Reshaping an antibody interface against a DUF305 protein

The target is a DUF305 domain-containing protein from Betaproteobacteria, possibly a single domain of the full protein.

Target sequence: MAPMHKGTAGPHDMKASMMMGMDGMQKMPMSGDTDKDFAMMMKLHHQQALNMAELELANGKSAEMKAMARQIIAAQKKEIAQFDKWLAKQK

Starting antibody Fv: VH: EVQLVESGGGLVQPGGSLRLSCAASGFTLRYYRMNWVRQAPGKGLEWVSWIGADEILIYYADSVKGRFTISRDNAKNSLSLQMNSLRDEDTAVYYCARQRLNIFNRYIDVWGQGTTVTVSS VL: DIQMTQSPSSVSASVGDRVTITCRASQGIFNYLAWYQQKPGKAPKFLIYAASRLQSGVPSRFSGSGSGTDFTLTISSLQPEDFATYYCLQQYSLLFTFGGGTKVEIK

Computed backbone of the complex, before any changes:
């Protein structure tokens, strides 16, 4: 399988990105408040889903998978907004 | 070479409209989120808006929501910002900025040179 | 919105000095923080990402640290070319927020 681009990582170098993300997550302290930790981590998880759905819409060929990606974006965008609203009220 | 070149800045009266453009070269726009960031004279950076690779995810700063519209044309490798109901506080240099489309590496990495918008009587 | 409080607003230092700049987020942002350098009349330059990782081509005298709410940019030995304004940026939220900036003046 030919490399995507010699001497330059592609726009979505998943291996390098995964290593950086894993290292950063290992160093992050949790607040200890279960509700806040849930909201903050689920926001991050949902943003990963938005990113993947965006990639599917930009590069995918299956109408069914693109329809699913649109549904995922709509639902999780709404849930992220709900998490933001709740987090903004916390002391 | 990756480049972003903004254009369309100028002098406009309060309440007026202006459309900014950003031409991208050296990369394919549809693999990236794109941002507008502005800087008022003598002030710090203020994020204005970003748009997702397929135009579905669109977010605005509260200061511009309802007045500004971000859009992109992936076929032309270009980004636009339509600015309506302009106010004195919208006076700034406007930067086009590229953001990687990846949750683990999603940082703004490339900036244009900026285009100046002056809102004045 | 997540507010980013950056301090000091300015610092005057000599070549060779250690300079420390801080950013504080109004809520936890994990390590989704970047630092940018901006010289007068120029566009910002990408410096540090993921709180502590240097962008390619950035001199090793720059370092970043922190996670959660408290973040630091350090220049271990200030050089004449480091005269600039530095900004932190949080990208944990879908609504991004810059810190107010720190102007570093070389005396």
């Amino acid at each position: 399988m030919a490399p995507m681009h010699k001497g330059t990582a592609g726009p979505h170098d998943m291996k390098a990105s995964m290593m950086m993300g894993m290292d950063g997550m290992q160093k992050m302290p949790m607040s200890g408040d279960t509700d806040k930790d849930f909201a903050m981590m689920m926001k991050l998880h949902h943003q990963q889903a938005l990113n993947m759905a965006e990639l599917e819409l930009a590069n995918g060929k299956s109408a069914e998978m693109k329809a699913m990606a649109r549904q995922i974006i709509a639902a999780q965008k709404k849930e992220i907004a709900q998490f933001d609203k709740w987090l903004a009220k916390q002391k | 070479e990756v480049q972003l070149v903004e254009s369309g800045g100028g002098l406009v009266q309060p309440g007026g409209s202006l459309r900014l453009s950003c031409a991208a070269s050296g990369f394919t726009l549809r693999y990236y989120r794109m941002n507008w960031v502005r800087q008022a004279p003598g002030k710090g950076l203020e994020w204005v808006s970003w748009i997702g690779a397929d135009e579905i995810l669109i977010y605005y700063a509260d200061s511009v929501k309802g007045r500004f519209t971000i859009s992109r044309d992936n076929a032309k490798n270009s980004l636009s910002l339509q600015m309506n109901s302009l106010r004195d506080e919208d006076t700034a240099v406007y930067y086009c900025a590229r953001q990687r489309l990846n949750i683990f590496n999603r940082y703004i990495d490339v900036w244009g040179q900026g285009t100046t918008v002056t809102v004045s009587s | 919105d997540i507010q980013m409080t950056q301090s000091p607003s300015s610092v005057s230092a000599s070549v060779g000095d250690r300079v420390t700049i801080t950013c504080r987020a109004s809520q936890g942002i994990f390590n989704y923080l970047a630092w940018y350098q901006q010289k007068p009349g120029k566009a910002p330059k990408f410096l540090i990402y993921a709180a502590s990782r240097l962008q390619s081509g950035v001199p090793s005298r720059f370092s970043g640290s922190g996670s959660g709410t408290d973040f630091t940019l350090t220049i271990s030995s200030l050089q004449p070319e480091d005269f600039a304004t530095y900004y932190c940026l949080q990208q944990y939220s879908l609504l991004f927020t810059f810190g107010g900036g720190t102007k570093v003046e070389i005396k």

The site is mostly helical. It combines nonpolar target residues such as M20, M40, L44 and I73 with polar and charged ones such as Q47, N51, E54 and R70. Numbering runs sequentially along each chain and follows no antibody scheme. All structures and outcomes here are computed predictions, plausible but untested by experiment. Each mutant is compared with the baseline, the best design so far.

Problem: What does heavy-chain R33L/F104Y do to the starting design?

Solution: Predicted binding is essentially unchanged, so the baseline stays. Heavy-chain L33 gives up the arginine's salt bridge to target E54, while Y104 keeps the phenylalanine's contacts with target S17, M18 and G21 and adds Q48. Either both mutations matter little or their effects cancel.

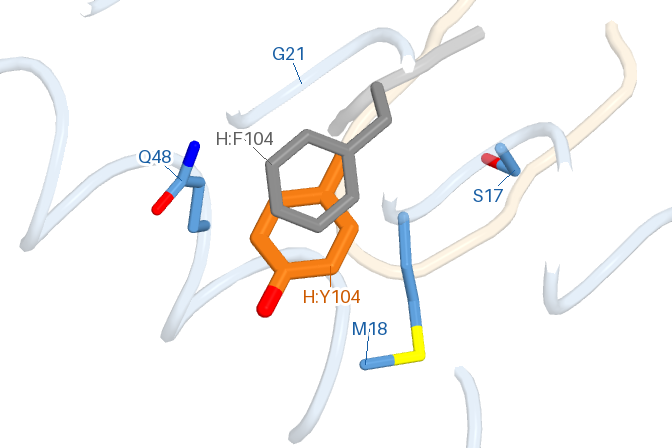
Heavy-chain F104Y, with the old side chain in gray, the new one in orange, and target S17, M18, G21 and Q48 in blue. Each close-up shows one of several predicted models, with close polar atoms joined by dashes; only those that persist from model to model count as bonds in the text.

Problem: How does heavy-chain Y31L/I103Y fare?

Solution: Predicted affinity is about the same, and the mutant is set aside. Heavy-chain residue 31 shifts from target N59 to A58. Heavy-chain I103 rests against target Q48, whereas the tyrosine only grazes A16 and M20, suggesting some latitude here.

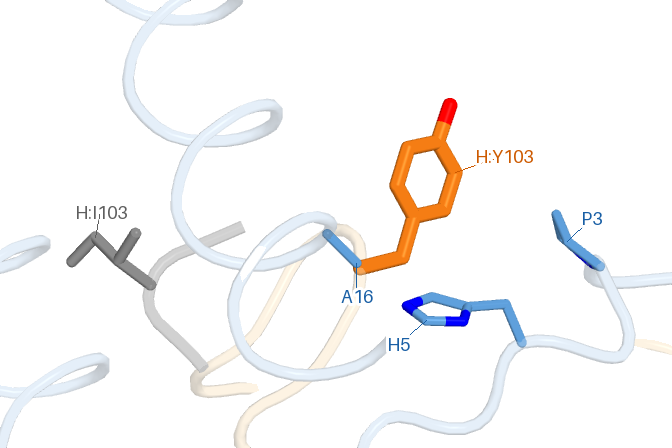
Heavy-chain I103Y near target P3, H5 and A16, with the old binder overlaid on the new pose.

Problem: What about heavy-chain I103M/N105T?

Solution: The modelled interaction holds steady, and neither mutation is kept. Heavy-chain residue 103 trades target Q48 for M52, while residue 105 keeps M20 but leaves S17. The loop rearranges its contacts without an evident net gain.

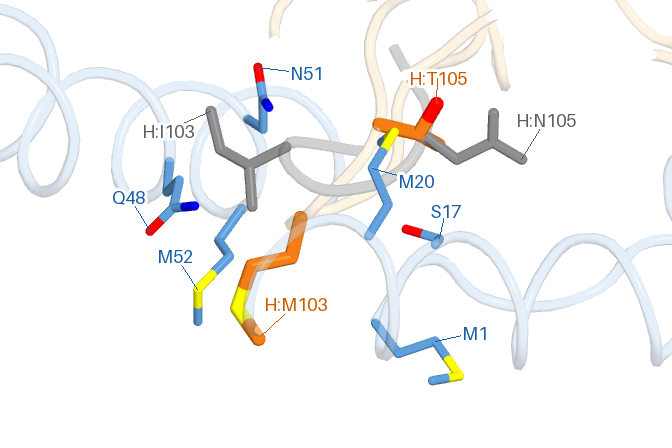
Heavy-chain I103M/N105T near target S17, M20, Q48 and M52, with the old binder overlaid on the new pose.

Problem: What follows from heavy-chain I56D with light-chain R53Y/Y92F?

Solution: Predicted affinity is higher, and this mutant becomes the baseline. Light-chain F92 loses the tyrosine's hydrogen bond to the target M40 backbone, but nestles against Q47 as well as K43 and L44. Light-chain Y53 stays on target M20 without the arginine's salt bridge to D23.

Heavy-chain residue 56 moves from target I73 to L57 and comes near the like-charged E54. Meanwhile, heavy-chain D54 gains a salt bridge to target R70, and light-chain N31 a hydrogen bond to the M20 backbone. These gains may outweigh the losses, but no single mutation can take the credit.

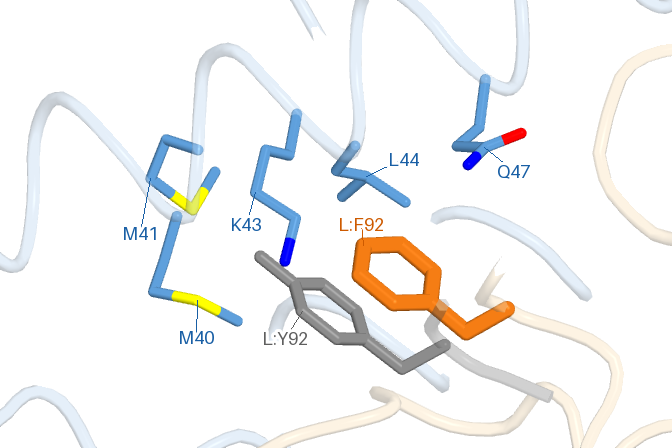
Light-chain Y92F beside target M40, K43, L44 and Q47.

Problem: What happens with light-chain F30H/F92E?

Solution: Predicted binding is sharply reduced, and the baseline stands. Light-chain H30 loses the phenylalanine's contact with target M41. Light-chain E92 forms a salt bridge to target K43 but no longer fits snugly against L44 and Q47. This patch of methionine and leucine probably prefers nonpolar rings, and the new charge pair does not compensate.

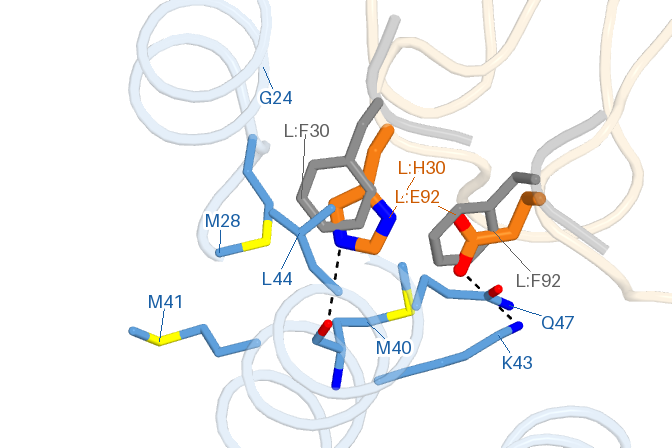
Light-chain F30H/F92E among target M28, M40, M41, K43, L44 and Q47.

Problem: How does heavy-chain A53V/D54L compare?

Solution: The modelled interaction gets stronger, and both mutations are carried forward. Heavy-chain V53 retains the backbone hydrogen bond to target E54, and its larger side chain now meets E54 and A58. Heavy-chain L54 still touches target L57, while the salt bridge to R70 passes from heavy-chain D54 to D56. The loop plausibly benefits from adding nonpolar contact while keeping a charge pair.

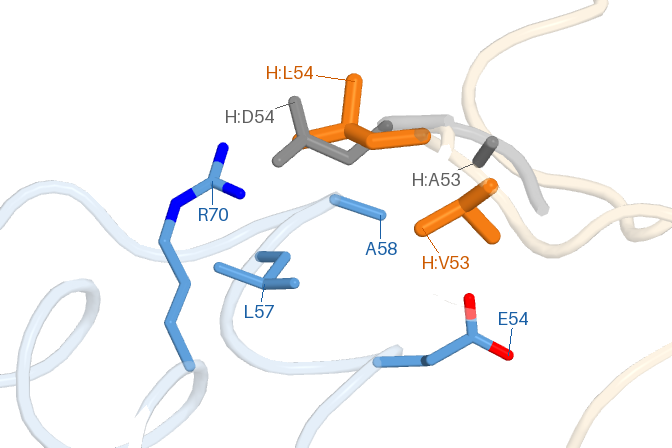
Heavy-chain A53V/D54L with target E54, L57, A58 and R70.

Problem: What comes of heavy-chain V53I with light-chain Y53R?

Solution: Predicted affinity is lower, so the mutant is dropped. Heavy-chain I53 meets target E54 and A58 just as valine does, and light-chain residue 53 stays on M20. Heavy-chain Y31 loses target N59, but the contacts offer no clear explanation.

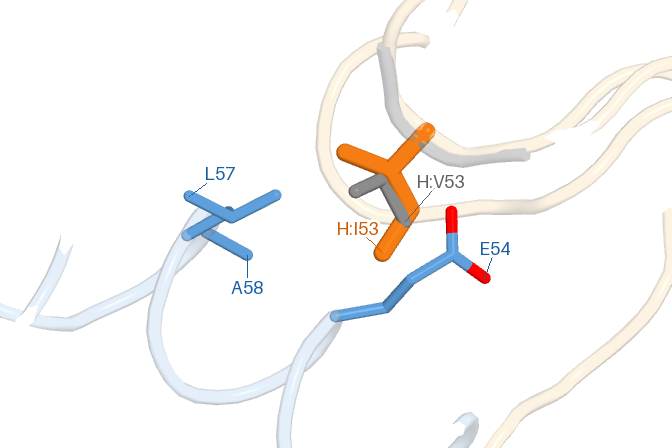
Heavy-chain V53I beside target E54, L57 and A58.

Problem: Where does heavy-chain N105T/R106N with light-chain Y53R lead?

Solution: Predicted binding is about the same, and the baseline remains. Heavy-chain T105 makes hydrogen bonds to target S17, which the asparagine only skims, and residue 106 switches its hydrogen bond from Q47 to N51. Light-chain R53 keeps target M20, while light-chain F30 loses M40. Extra hydrogen bonds need not help, since polar groups give up water to form them.

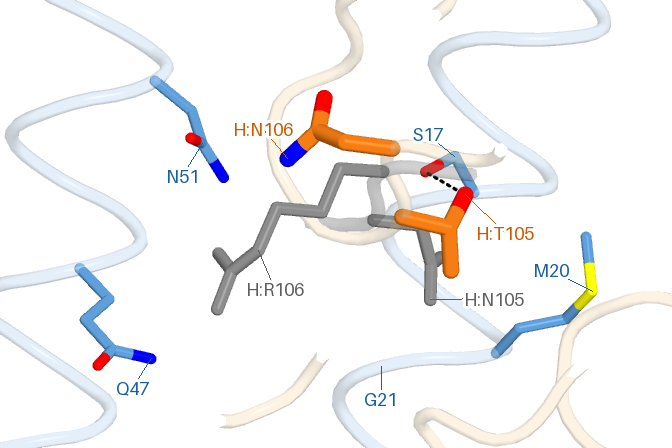
Heavy-chain N105T/R106N with target S17, M20, Q47 and N51.

Problem: What is the effect of heavy-chain Y32R/R33F/L101V?

Solution: The modelled interaction gets weaker, and nothing is kept. Heavy-chain F33 still touches target E54 but lacks the arginine's salt bridge to it and hydrogen bond to N51. The shorter heavy-chain V101 keeps target N51 but loses E54 and L55, and residue 32 loses a faint contact with T8. Since the R33L mutant tolerates losing the same salt bridge, the other losses may matter more.

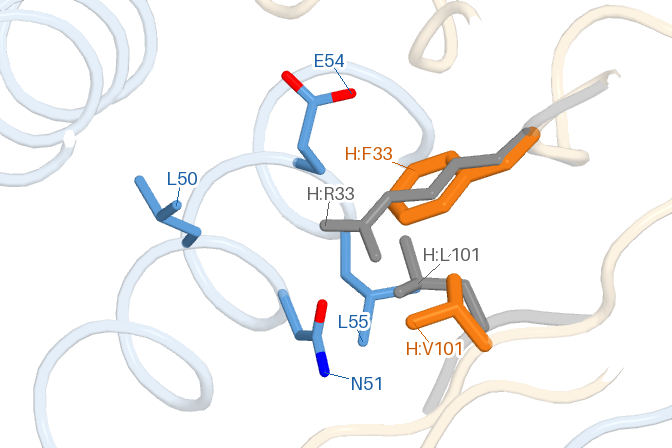
Heavy-chain R33F/L101V with target L50, N51, E54 and L55.

Problem: How does heavy-chain L57N with light-chain N31M turn out?

Solution: Predicted affinity is much lower, leaving the baseline in place. Heavy-chain L57 lies across target L50, E54, I73 and K77, whereas asparagine keeps only I73. Light-chain M31 touches target G21 and G24 but forfeits the hydrogen bond to the M20 backbone. Either the thinner nonpolar cover or the missing bond could be responsible, or both.

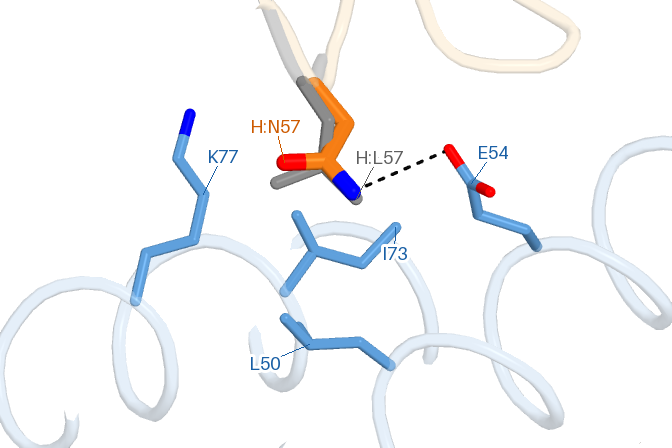
Heavy-chain L57N among target L50, E54, I73 and K77.

Problem: What about heavy-chain R100G/R106Y with light-chain S93R?

Solution: Predicted binding is reduced, and the mutant is discarded. Heavy-chain G100 loses the arginine's hydrogen bond to the target G7 backbone and may loosen the loop. Heavy-chain Y106 preserves a hydrogen bond to target Q47 and adds contact with N51. Light-chain residue 93, formerly just brushing target Q47, now pairs with D84 but sits near the positive K43, which may offset that attraction.

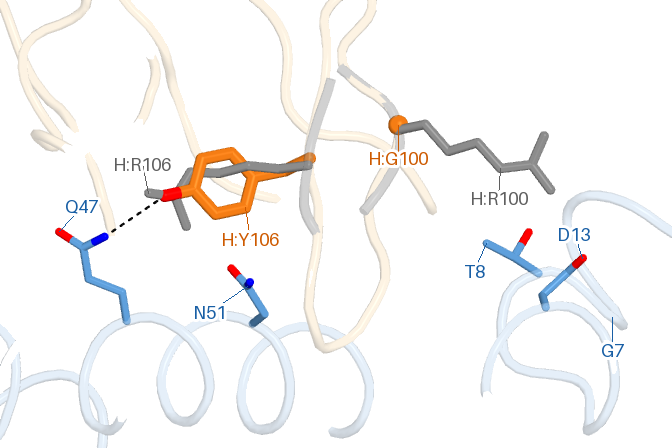
Heavy-chain R100G/R106Y with target G7, T8, Q47 and N51.

Problem: What does heavy-chain N105I/R106H do?

Solution: Predicted binding is improved, making this the baseline. Heavy-chain I105 settles against target S17 and M20, where asparagine makes only glancing contact. Heavy-chain H106 forms a hydrogen bond to target N51 in place of the arginine's to Q47. The R106N mutant makes that same switch without a gain, which hints that the isoleucine contributes, though it is not tested alone.

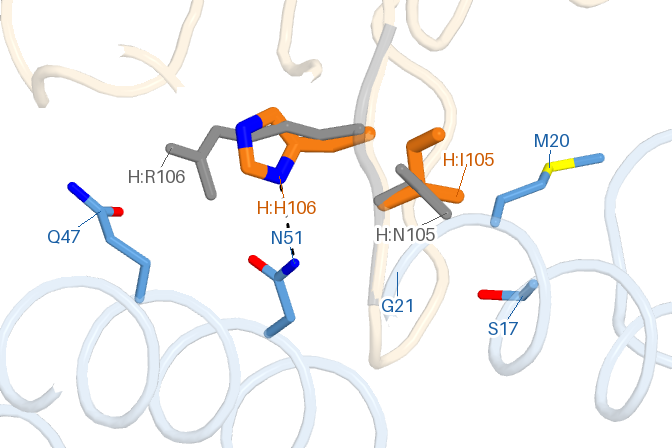
Heavy-chain N105I/R106H with target S17, M20, Q47 and N51.

Problem: How does heavy-chain L101I/I103P with light-chain Y53R fare?

Solution: Predicted affinity hardly moves, so the baseline holds. Heavy-chain I101 loses target E54. Heavy-chain P103 gains target L55 but loses the backbone hydrogen bond to N51, consistent with proline's lack of an amide hydrogen. Light-chain R53 stays on target M20. Nearby, heavy-chain F104 gains target M52 as I105 leaves S17 and M20, so gains and losses may balance.

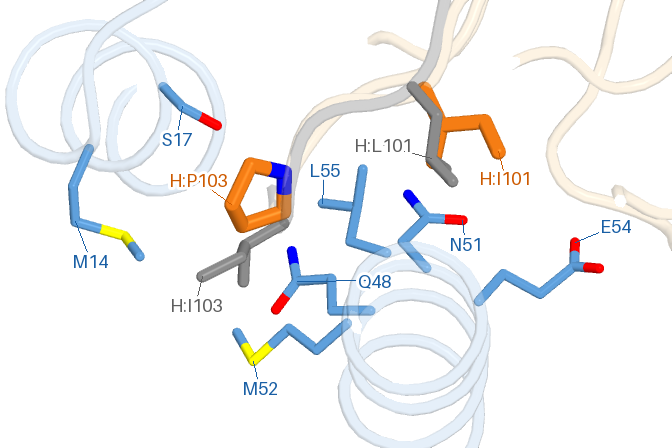
Heavy-chain L101I/I103P with target M14, N51, M52, E54 and L55.

Problem: What results from heavy-chain L101I/N102Q?

Solution: The modelled interaction is about as strong as before, and the mutant is not adopted. Heavy-chain I101 again keeps target N51 and L55 without E54. Heavy-chain Q102, like asparagine, touches target S17 and bonds to N51 through its backbone, a bond that needs no particular side chain.

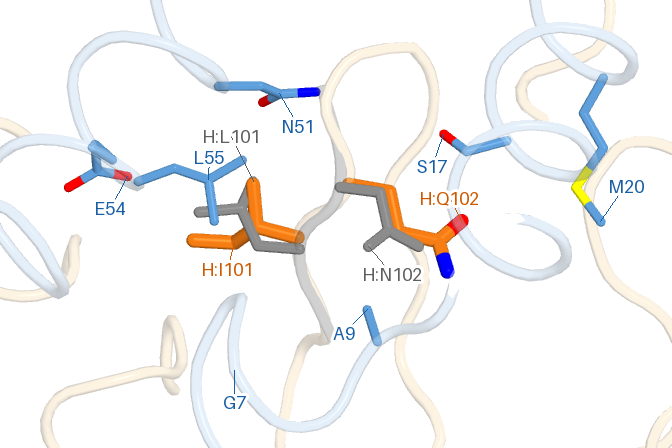
Heavy-chain L101I/N102Q with target S17, N51, E54 and L55.

Problem: What happens with heavy-chain N102T and light-chain Y53R?

Solution: Predicted binding is effectively unchanged, as is the baseline. Heavy-chain T102 retains the asparagine's contacts and adds a hydrogen bond to target S17. Light-chain R53 still meets target M20, while light-chain S67 loses its hydrogen bond to the G24 backbone. Both mutated positions appear tolerant.

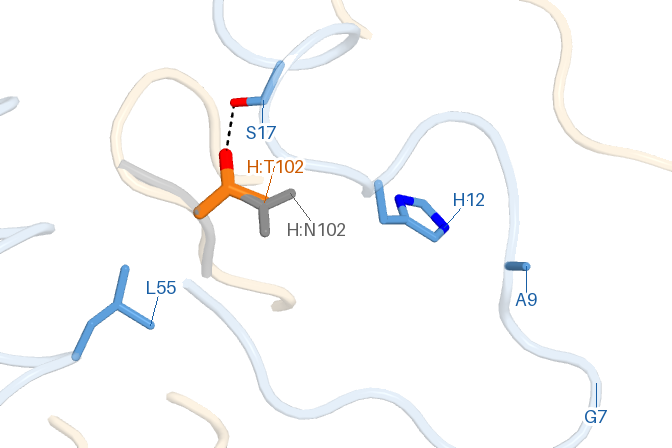
Heavy-chain N102T near target G7, A9, H12, S17 and L55.

The best design overall carries heavy-chain A53V/D54L/I56D/N105I/R106H and light-chain R53Y/Y92F, and its predicted affinity is much higher than that of the starting antibody.

Final sequence: VH: EVQLVESGGGLVQPGGSLRLSCAASGFTLRYYRMNWVRQAPGKGLEWVSWIGVLEDLIYYADSVKGRFTISRDNAKNSLSLQMNSLRDEDTAVYYCARQRLNIFIHYIDVWGQGTTVTVSS VL: DIQMTQSPSSVSASVGDRVTITCRASQGIFNYLAWYQQKPGKAPKFLIYAASYLQSGVPSRFSGSGSGTDFTLTISSLQPEDFATYYCLQQFSLLFTFGGGTKVEIK

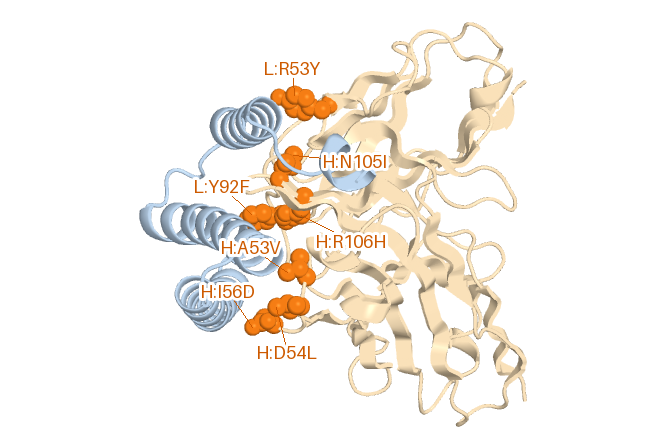
The whole final complex, with the target in pale blue, the binder in pale orange, and side chains that differ from the start as orange spheres.

Because the mutations come in groups, the lessons for individual positions are inferences. The predictions favor nonpolar side chains over much of this site. Light-chain F30 and F92 cover the patch around target M40 and L44. Heavy-chain V53 and L54 sit by target A58 and L57, heavy-chain L57 spans target L50 and I73, and heavy-chain I105 meets target M20. At heavy-chain 101, either leucine or isoleucine reaches target L55.

Among polar contacts, the predictions favor an aspartate at heavy-chain 56 facing target R70, an asparagine at light-chain 31 bonding to the M20 backbone, and a histidine at heavy-chain 106 bonding to N51. Heavy-chain 102 and 103 and light-chain 53 accept varied side chains.

The predictions argue most strongly against the combinations that put polar residues at light-chain 30 and 92 or heavy-chain 57. They also suggest caution about shrinking heavy-chain 100 or 101, enlarging heavy-chain 53 beyond valine, or giving up close nonpolar contact to gain a salt bridge.